The target was the cold-shock DNA-binding domain protein from Pediococcus: MGNLETGTVTSFDKTKGYGFIELDNGEKAFVHYSAVQSDDFKTLDENEVVQLMVAEGPKGLVAVKVFRKGEQD

The starting binder was a nanobody, numbered here sequentially rather than by an antibody scheme: QVQLQESGGGSVQPGGSLTLSCAASGYTDDIQAMGWFRQAPGKENEGVAAIWLVIGVTTYADSVKGRFTISRDNAKDTVYLRMNSLKPEDTAIYYCASLEIDFEDESDYIYWGQGTQVTVSS

Folding the sequences together gives this model.
């Protein structure tokens, strides 16, 4: 289990269902909508601040769990 | 620079099963997802199933849920599509595809295989 990070959604294509998050340390993580922890809608908005857990992929970080402000707990 | 090779297509009776495979070779480090599309005569290309690498999530078209299963051999860059309970409507050319994403400029690109024919008829 990785540490919980904070980041800002820099892009998210709602039709394709993926985009990118820039972590507070400047690193970029890829995000697919299925990583969003929500009971209903799994989406993100540009410039949204989120908390996330990341894993190392072949080309960089991948978000494995993303928590939106409205999805606290 | 990624090359995709499909195999496993053929003819089968309704209710039968087939398993397709797709081997990716070349520079595979940029691949974020692999999956299957199909095109039946006179229809548009349809996404069938995909598997997202690092996170491991699978997605399916509603028309194949419960009948098709996509899986991946992580030791090889190979994905499989197990197709059960096949129907005449599943007749199509099935294309393997890989989604690559450049983290620098965030552009995406889909590489396609040459396709393999699946025919479901009596």
């Amino acid at each position: 289990m990785g540490n919980l990070e904070t980041g800002t959604v820099t892009s998210f294509d709602k039709t394709k269902g993926y985009g990118f998050i820039e972590l507070d340390n400047g690193e970029k993580a890829f995000v697919h909508y299925s990583a969003v922890q929500s009971d209903d809608f799994k989406t993100l908005d540009e410039n949204e601040v989120v908390q996330l857990m990341v894993a190392e992929g072949p080309k960089g970080l991948v978000a494995v769990k993303v928590f939106r402000k409205g999805e606290q707990d | 620079q990624v090359q995709l090779q499909e195999s496993g297509g053929g003819s089968v009776q309704p209710g039968g099963s087939l398993t397709l495979s797709c081997a990716a070779s070349g520079y595979t480090d940029d691949i974020q997802a692999m999956g299957w599309f199909r095109q039946a005569p006179g229809k548009e290309n349809e996404g069938v199933a995909a598997i997202w690498l690092v996170i491991g999530v699978t997605t399916y078209a509603d028309s194949v849920k419960g009948r098709f299963t996509i899986s991946r051999d992580n030791a090889k860059d190979t994905v499989y599509l197990r197709m059960n309970s096949l129907k005449p409507e599943d007749t199509a050319i099935y294309y393997c595809a890989s989604l690559e994403i450049d983290f620098e400029d965030e552009s995406d690109y889909i590489y396609w295989g040459q396709g393999t024919q699946v025919t479901v008829s009596s």

All the structures and binding effects described here were computed, and none was measured.

## Variant 1: E106D

Compared with the starting design, E106D in CDR3 was predicted to bind more weakly. The glutamate had formed a salt bridge with target K28, hydrogen-bonded to target S11 and rested against target F20. With aspartate, no reliable binding pose emerged. Aspartate has the same charge but is a carbon shorter, so reach may have been the problem. The starting design remained the template for the next mutation.

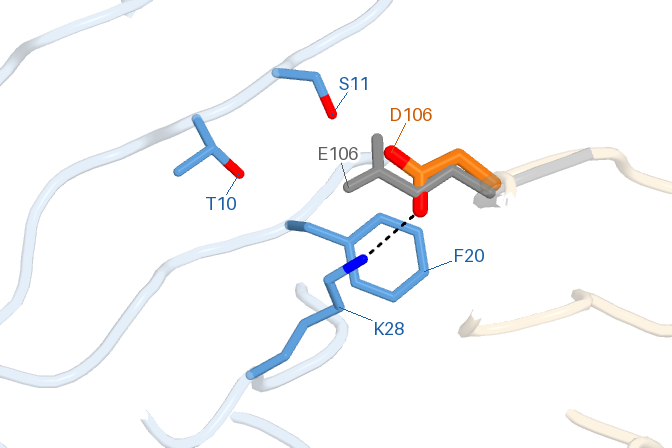
E106D beside target T10, S11, F20 and K28, with the old side chain in gray, the new one in orange and target residues in blue. In every panel, a dashed line is a polar contact in that particular model; some don't hold up in repeat predictions, and the text doesn't count them.

## Variant 2: W52M

W52M in CDR2 was a probable wash for predicted binding. Tryptophan had lain against an aromatic patch made of target Y18, F30 and H32, while methionine kept only H32. A long, flexible, nonpolar side chain may have been an adequate substitute, though the contacts alone did not explain why the loss cost so little. The template kept W52.

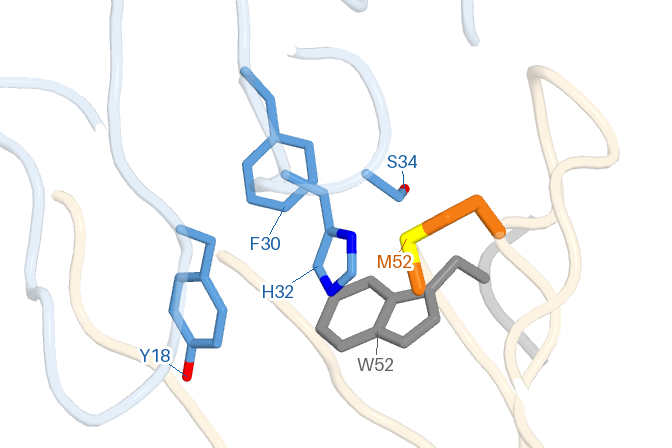
W52M with target Y18, F30, H32 and S34.

## Variant 3: Q32Y

Introduced into CDR1, Q32Y improved the computed affinity. Glutamine had only grazed target F30 and V62. Tyrosine packed against both, added target P58 and hydrogen-bonded to the target backbone at K59 and G60. Its ring probably filled an underused space while presenting a hydroxyl to that loop.

CDR3 contacts shifted too: binder F103 picked up target K28 and A29, and binder E106 gained a hydrogen bond to target T10, although binder I101 lost target Y18. This variant became the template.

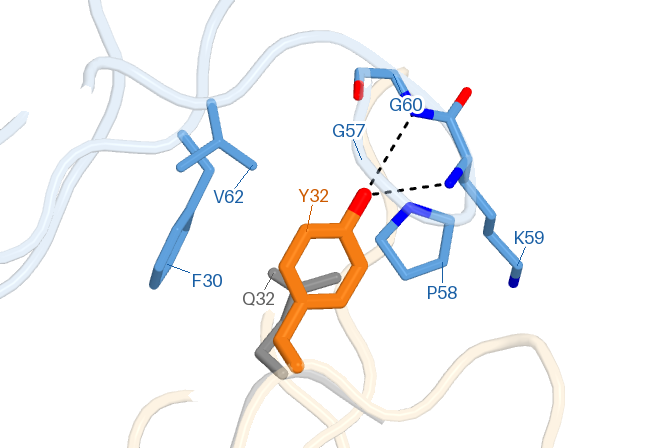
Q32Y among target F30, G57, P58, K59, G60 and V62.

## Variant 4: I101W

With I101W in CDR3, the binder's hold on the target was expected to loosen. Isoleucine had sat against target F20 and F30, both on strands, and the tryptophan variant could not be placed with confidence. An aromatic surface does not always have room for another ring, and the indole was probably too bulky here. The mutation was dropped.

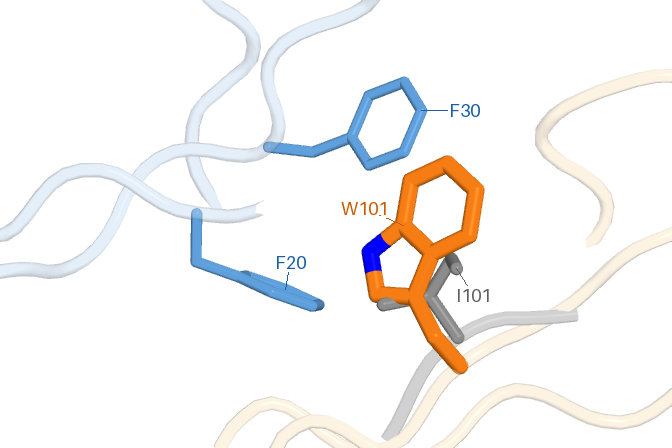
I101W next to target F20 and F30.

## Variant 5: D29S

The next mutation was D29S in CDR1, and the resulting nanobody was modelled to bind about as tightly as the template. Aspartate and serine each just brushed target P58, suggesting that the charge at this peripheral position mattered little. A new contact between binder I55 and target A35 brought no clear benefit, and D29 stayed.

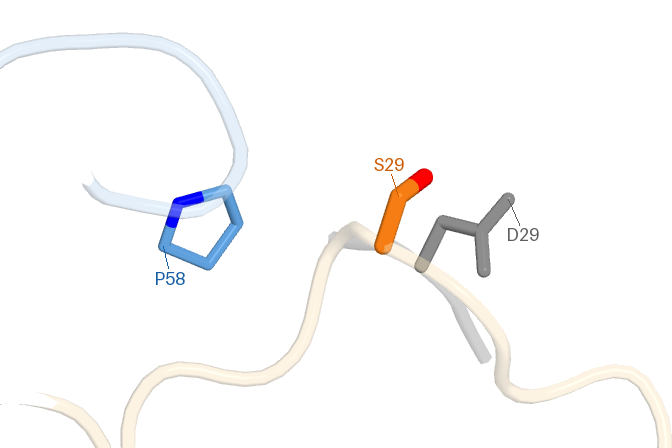
D29S near target P58.

## Variant 6: W52Q

Predicted affinity for W52Q was severely compromised. In place of tryptophan's packing against target Y18, F30 and H32, there was no dependable pose to inspect. Glutamine is close in size to the methionine that had been tolerated, but ends in a polar amide. The contrast suggested that this aromatic patch needed a nonpolar partner. The template was unchanged.

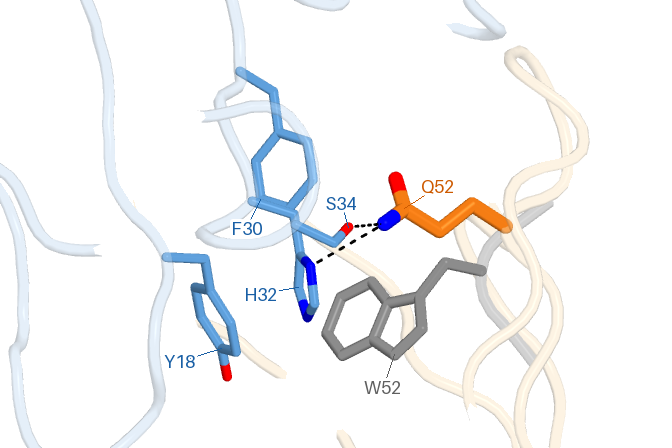
W52Q alongside target Y18, F30, H32 and S34.

## Variant 7: L99V

Against the template, L99V in CDR3 came out weaker in predicted binding. Leucine had packed against target Y18, which valine scarcely reached. Both are hydrophobic, but valine is shorter and branches closer to the backbone, so it probably left the tyrosine ring less well covered. L99 was retained.

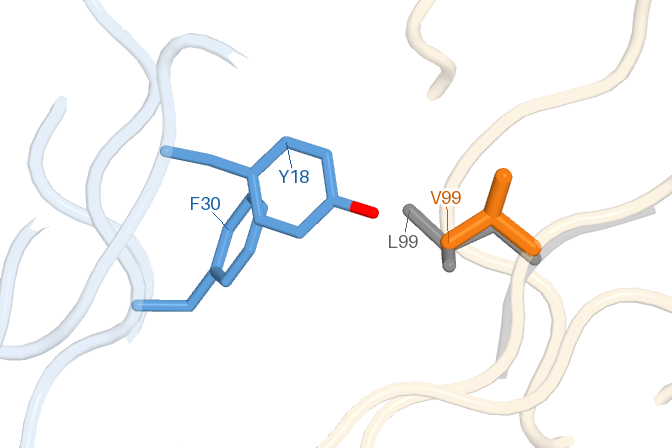
L99V with target Y18 and F30.

## Variant 8: I101V

I101V was a probable improvement in modelled binding. Valine kept isoleucine's contacts with target F20 and F30 despite having one carbon fewer, and nearby binder L99 now reached target F30 as well. Together with the tryptophan result, this suggested a cramped site where a smaller side chain let CDR3 settle more comfortably. I101V joined Q32Y in the template.

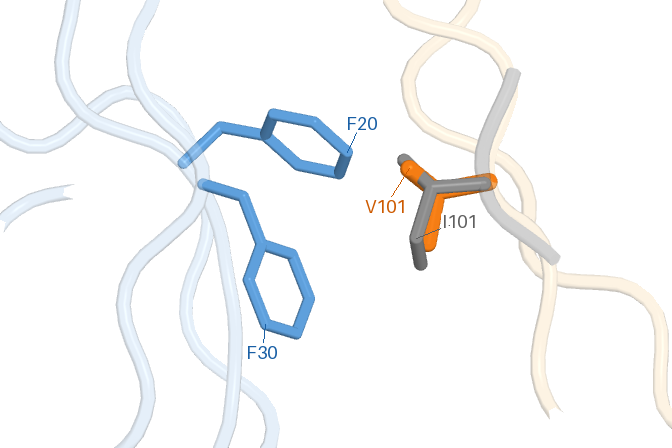
I101V beside target F20 and F30.

## Variant 9: F103Y

Placed in CDR3, F103Y raised the predicted affinity. Like phenylalanine, tyrosine packed against target F20, K28, A29 and G60 and used its backbone to hydrogen-bond to K28. It gave up target F30 for K59 and L61, and added hydrogen bonds to the target backbone at G60 and L61. The hydroxyl probably tethered an already well-packed ring.

Elsewhere, the backbones of binder V101 and E104 gained hydrogen bonds to target K59 and K28, respectively, while binder V57 eased away from target S34. F103Y was carried forward.

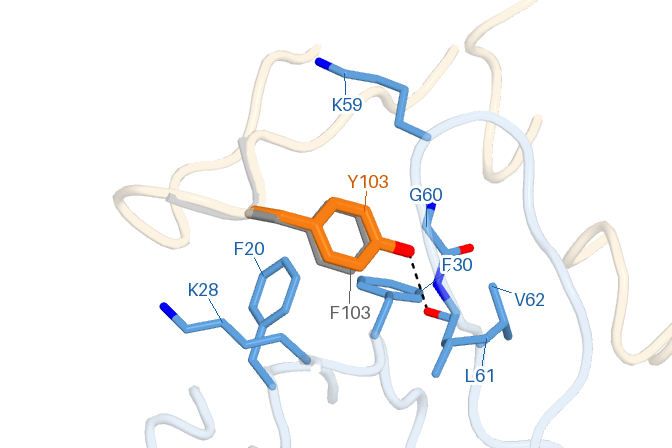
F103Y among target F20, K28, F30, K59, G60, L61 and V62.

## Variant 10: L99F

Once L99F was present, the binder's grip was predicted to slacken. Leucine packed only against target Y18 in this template, whereas phenylalanine also reached target F30. Binder I55 gained target H32 and binder Y103 gained target F30, but the backbone hydrogen bond from binder E104 to target K28 disappeared. The larger ring may have bought its extra packing by nudging CDR3 out of position. Leucine stayed, having outperformed both a smaller and a larger replacement.

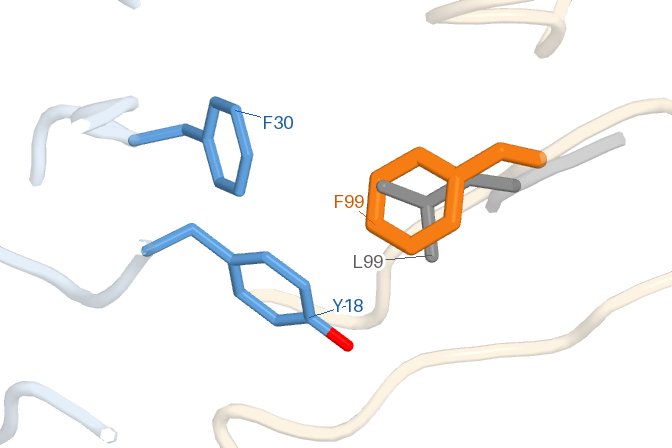
L99F next to target Y18 and F30.

## Variant 11: V101Y

V101Y came next, and it gave a far looser predicted binder than the template. Valine had nestled against target F20 and F30, with its backbone hydrogen-bonded to target K59. The tyrosine variant yielded no trustworthy pose. As with tryptophan at this position, the likeliest explanation was a lack of room for a large ring. The template kept V101.

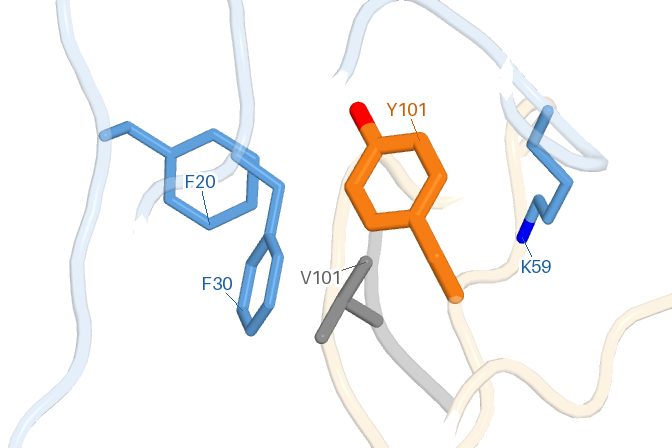
V101Y laid onto the earlier design's pose, with target F20, F30 and K59.

## Variant 12: E106G

For E106G, computed affinity was reduced. By now the glutamate hydrogen-bonded to target T10 and S11, lay along target F20 and K28, and paired its charge with that lysine. Glycine, with no side chain, retained only a faint touch on F20. Losing the polar interactions and the packing together plausibly explained the drop, and the mutation was set aside.

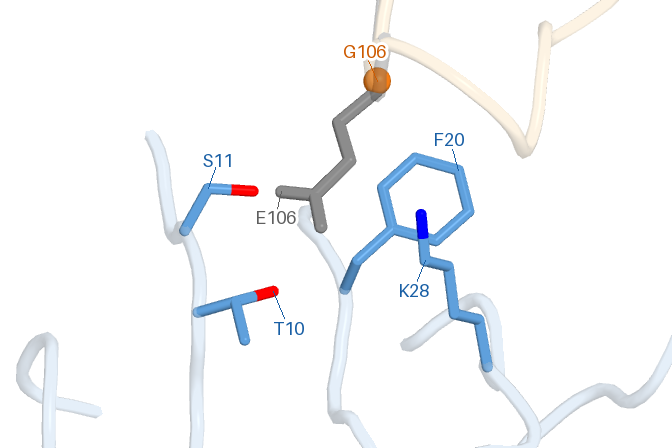
E106G with target T10, S11, F20 and K28.

## Variant 13: W52T

Relative to the template, W52T was predicted to be much weaker. Threonine kept target H32 but lost Y18 and F30. Binder V101 also lost its backbone hydrogen bond to target K59, while binder I55 gained target V62.

Methionine had likewise kept only H32 without a clear penalty, albeit in an earlier template, so the direct contacts did not explain the difference. Threonine may have been too short and polar to shield the aromatic patch. W52 remained.

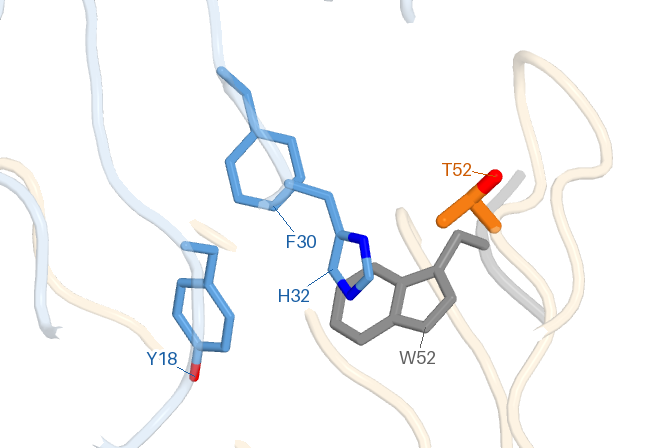
W52T beside target Y18, F30 and H32.

## Variant 14: V57T

V57T in CDR2 made little apparent difference to modelled binding. Valine had only skimmed target S34, a helix residue, while the similarly shaped threonine packed against it and formed a hydrogen bond. At the edge of an interface, such a bond may simply replace one that each partner made with water. The template kept V57.

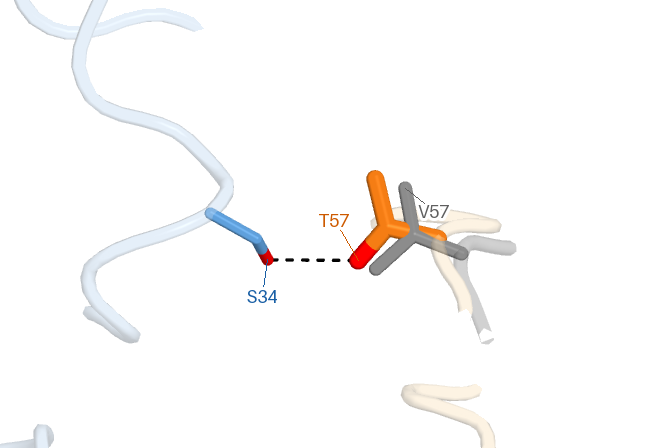
V57T near target S34.

## Variant 15: Y32F

Built into the binder, Y32F lowered the expected affinity. The ring still met target F30 and P58, and traded target V62 for K59, but the hydrogen bond to the K59 backbone was gone. Binder E106 also stopped packing against target K28, and new CDR2 contacts with target H32 and S34 did not compensate. Since only the hydroxyl had been removed, that group appeared to be part of tyrosine's advantage. Y32 was kept.

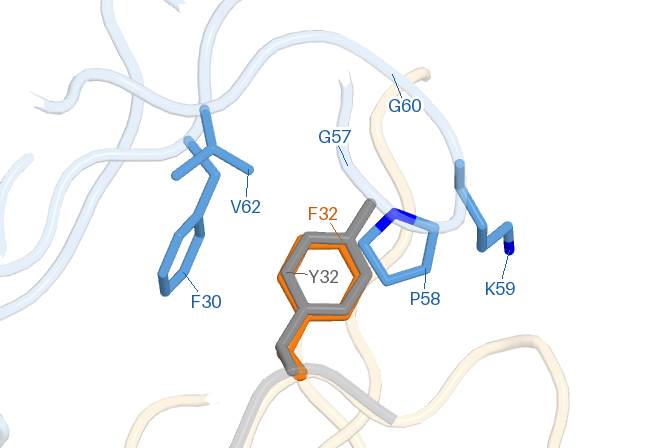
Y32F among target F30, G57, P58, K59, G60 and V62.

## Variant 16: Y103L

With Y103L in place, the binder's hold was predicted to loosen sharply. Leucine still packed against target F20, K28, A29 and G60, and reached target F30, but it made none of tyrosine's hydrogen bonds. The losses spread: binder Y32 and V101 no longer hydrogen-bonded to target K59, nor binder E104 to target K28. A salt bridge from binder D30 to target K59 did not rescue it. Y103 seemed to organize its neighbors, and it stayed.

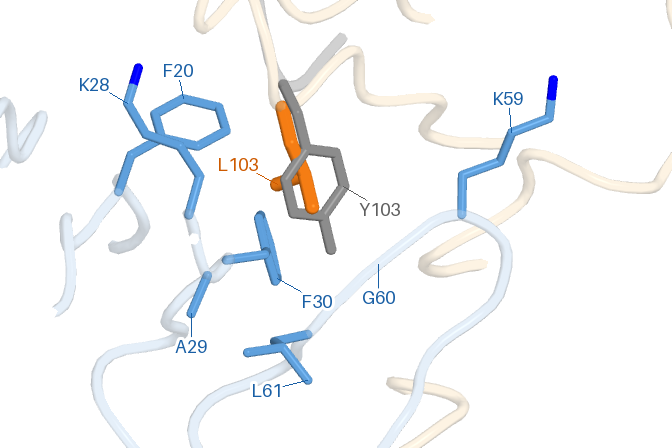
Y103L with target F20, K28, A29, F30, K59, G60 and L61.

## Variant 17: E106W

Here the mutation was E106W, and the result was a looser computed binder than the template. Tryptophan spread over target T10, F20, E22 and K28, but lacked glutamate's salt bridge to K28 and its hydrogen bonds to target T10 and S11. Binder E104 also lost its backbone bond to target K28. Bulk was apparently a poor substitute for a well-placed carboxylate, so E106 was retained.

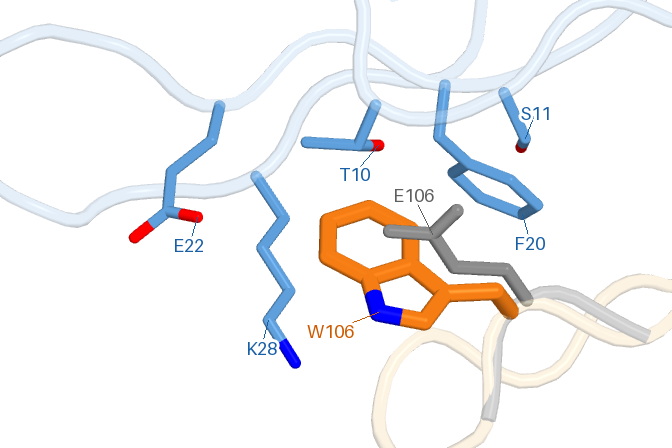
E106W alongside target T10, S11, F20, E22 and K28.

## Variant 18: Y32A

Modelled affinity for Y32A was compromised. Alanine still touched target F30, but lost target P58, V62 and the hydrogen bond to K59. Binder Y103 gained target F30 but gave up its bond to target G60 and its packing against target L61, hinting that the tyrosines supported each other along this loop. Binder D30 paired with target K59 and binder V57 met target S34, without making up the difference. The template was unchanged.

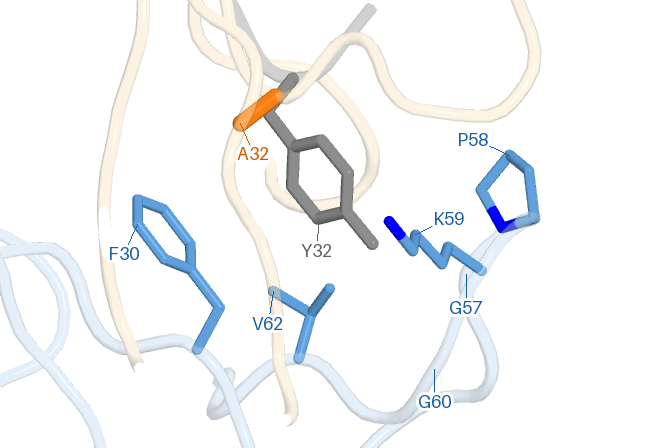
Y32A beside target F30, G57, P58, K59, G60 and V62.

## Variant 19: Y32W

Set against the template, Y32W was far weaker in predicted binding. Like phenylalanine, tryptophan packed against target F30, P58 and K59 without tyrosine's hydrogen bond. This time, binder V101 and Y103 also lost their bonds to target K59 and G60, respectively, and binder E106 lost its packing against target K28. Binder D30 gained a salt bridge to target K59 and binder V54 reached target P58, but the oversized ring had probably disturbed the fit of CDR3. The mutation was not kept.

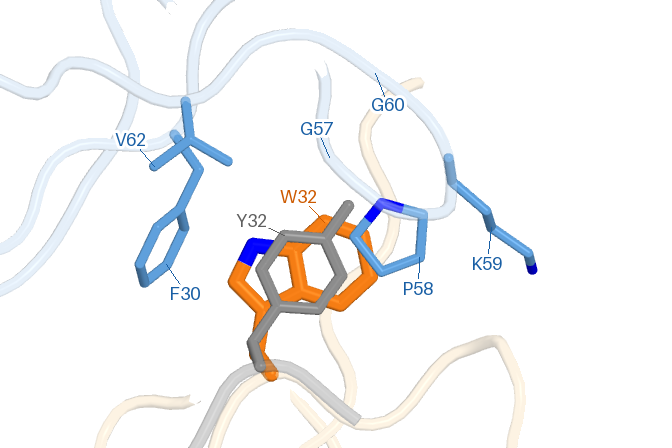
Y32W with target F30, G57, P58, K59, G60 and V62.

## What this target wants from a binder

The best design carried Q32Y, I101V and F103Y. Its interface was modelled with confidence, and it was predicted to bind far better than the starting nanobody.

Its sequence was: QVQLQESGGGSVQPGGSLTLSCAASGYTDDIYAMGWFRQAPGKENEGVAAIWLVIGVTTYADSVKGRFTISRDNAKDTVYLRMNSLKPEDTAIYYCASLEVDYEDESDYIYWGQGTQVTVSS

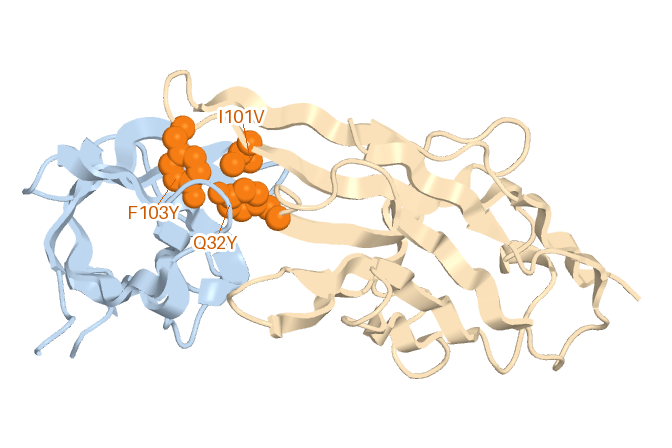
The whole final complex, with the target in pale blue, the binder in pale orange and the side chains changed by Q32Y, I101V and F103Y as orange spheres.

The predictions favored a binder that covered the target's aromatic face of Y18, F20, F30 and H32 while hydrogen-bonding to its backbone from K59 to L61. Tyrosines at binder positions 32 and 103 did both jobs. Position 101 did best with a small hydrophobic side chain, 99 with a medium one such as leucine, and 52 with a large nonpolar one, either tryptophan or, in the starting design, methionine.

Around that core, the predictions preferred glutamate at binder position 106, with the length and charge to engage target T10, S11 and K28. Binder D108 paired with target K16 and hydrogen-bonded to target Y18, though its contribution was never tested. The mutations at binder positions 29 and 57 changed little.

The changes to avoid, according to the predictions, were large rings at binder positions 99 and 101, polar side chains at 52, shorter or uncharged residues at 106, and replacement of either tyrosine, above all by tryptophan at 32 or leucine at 103.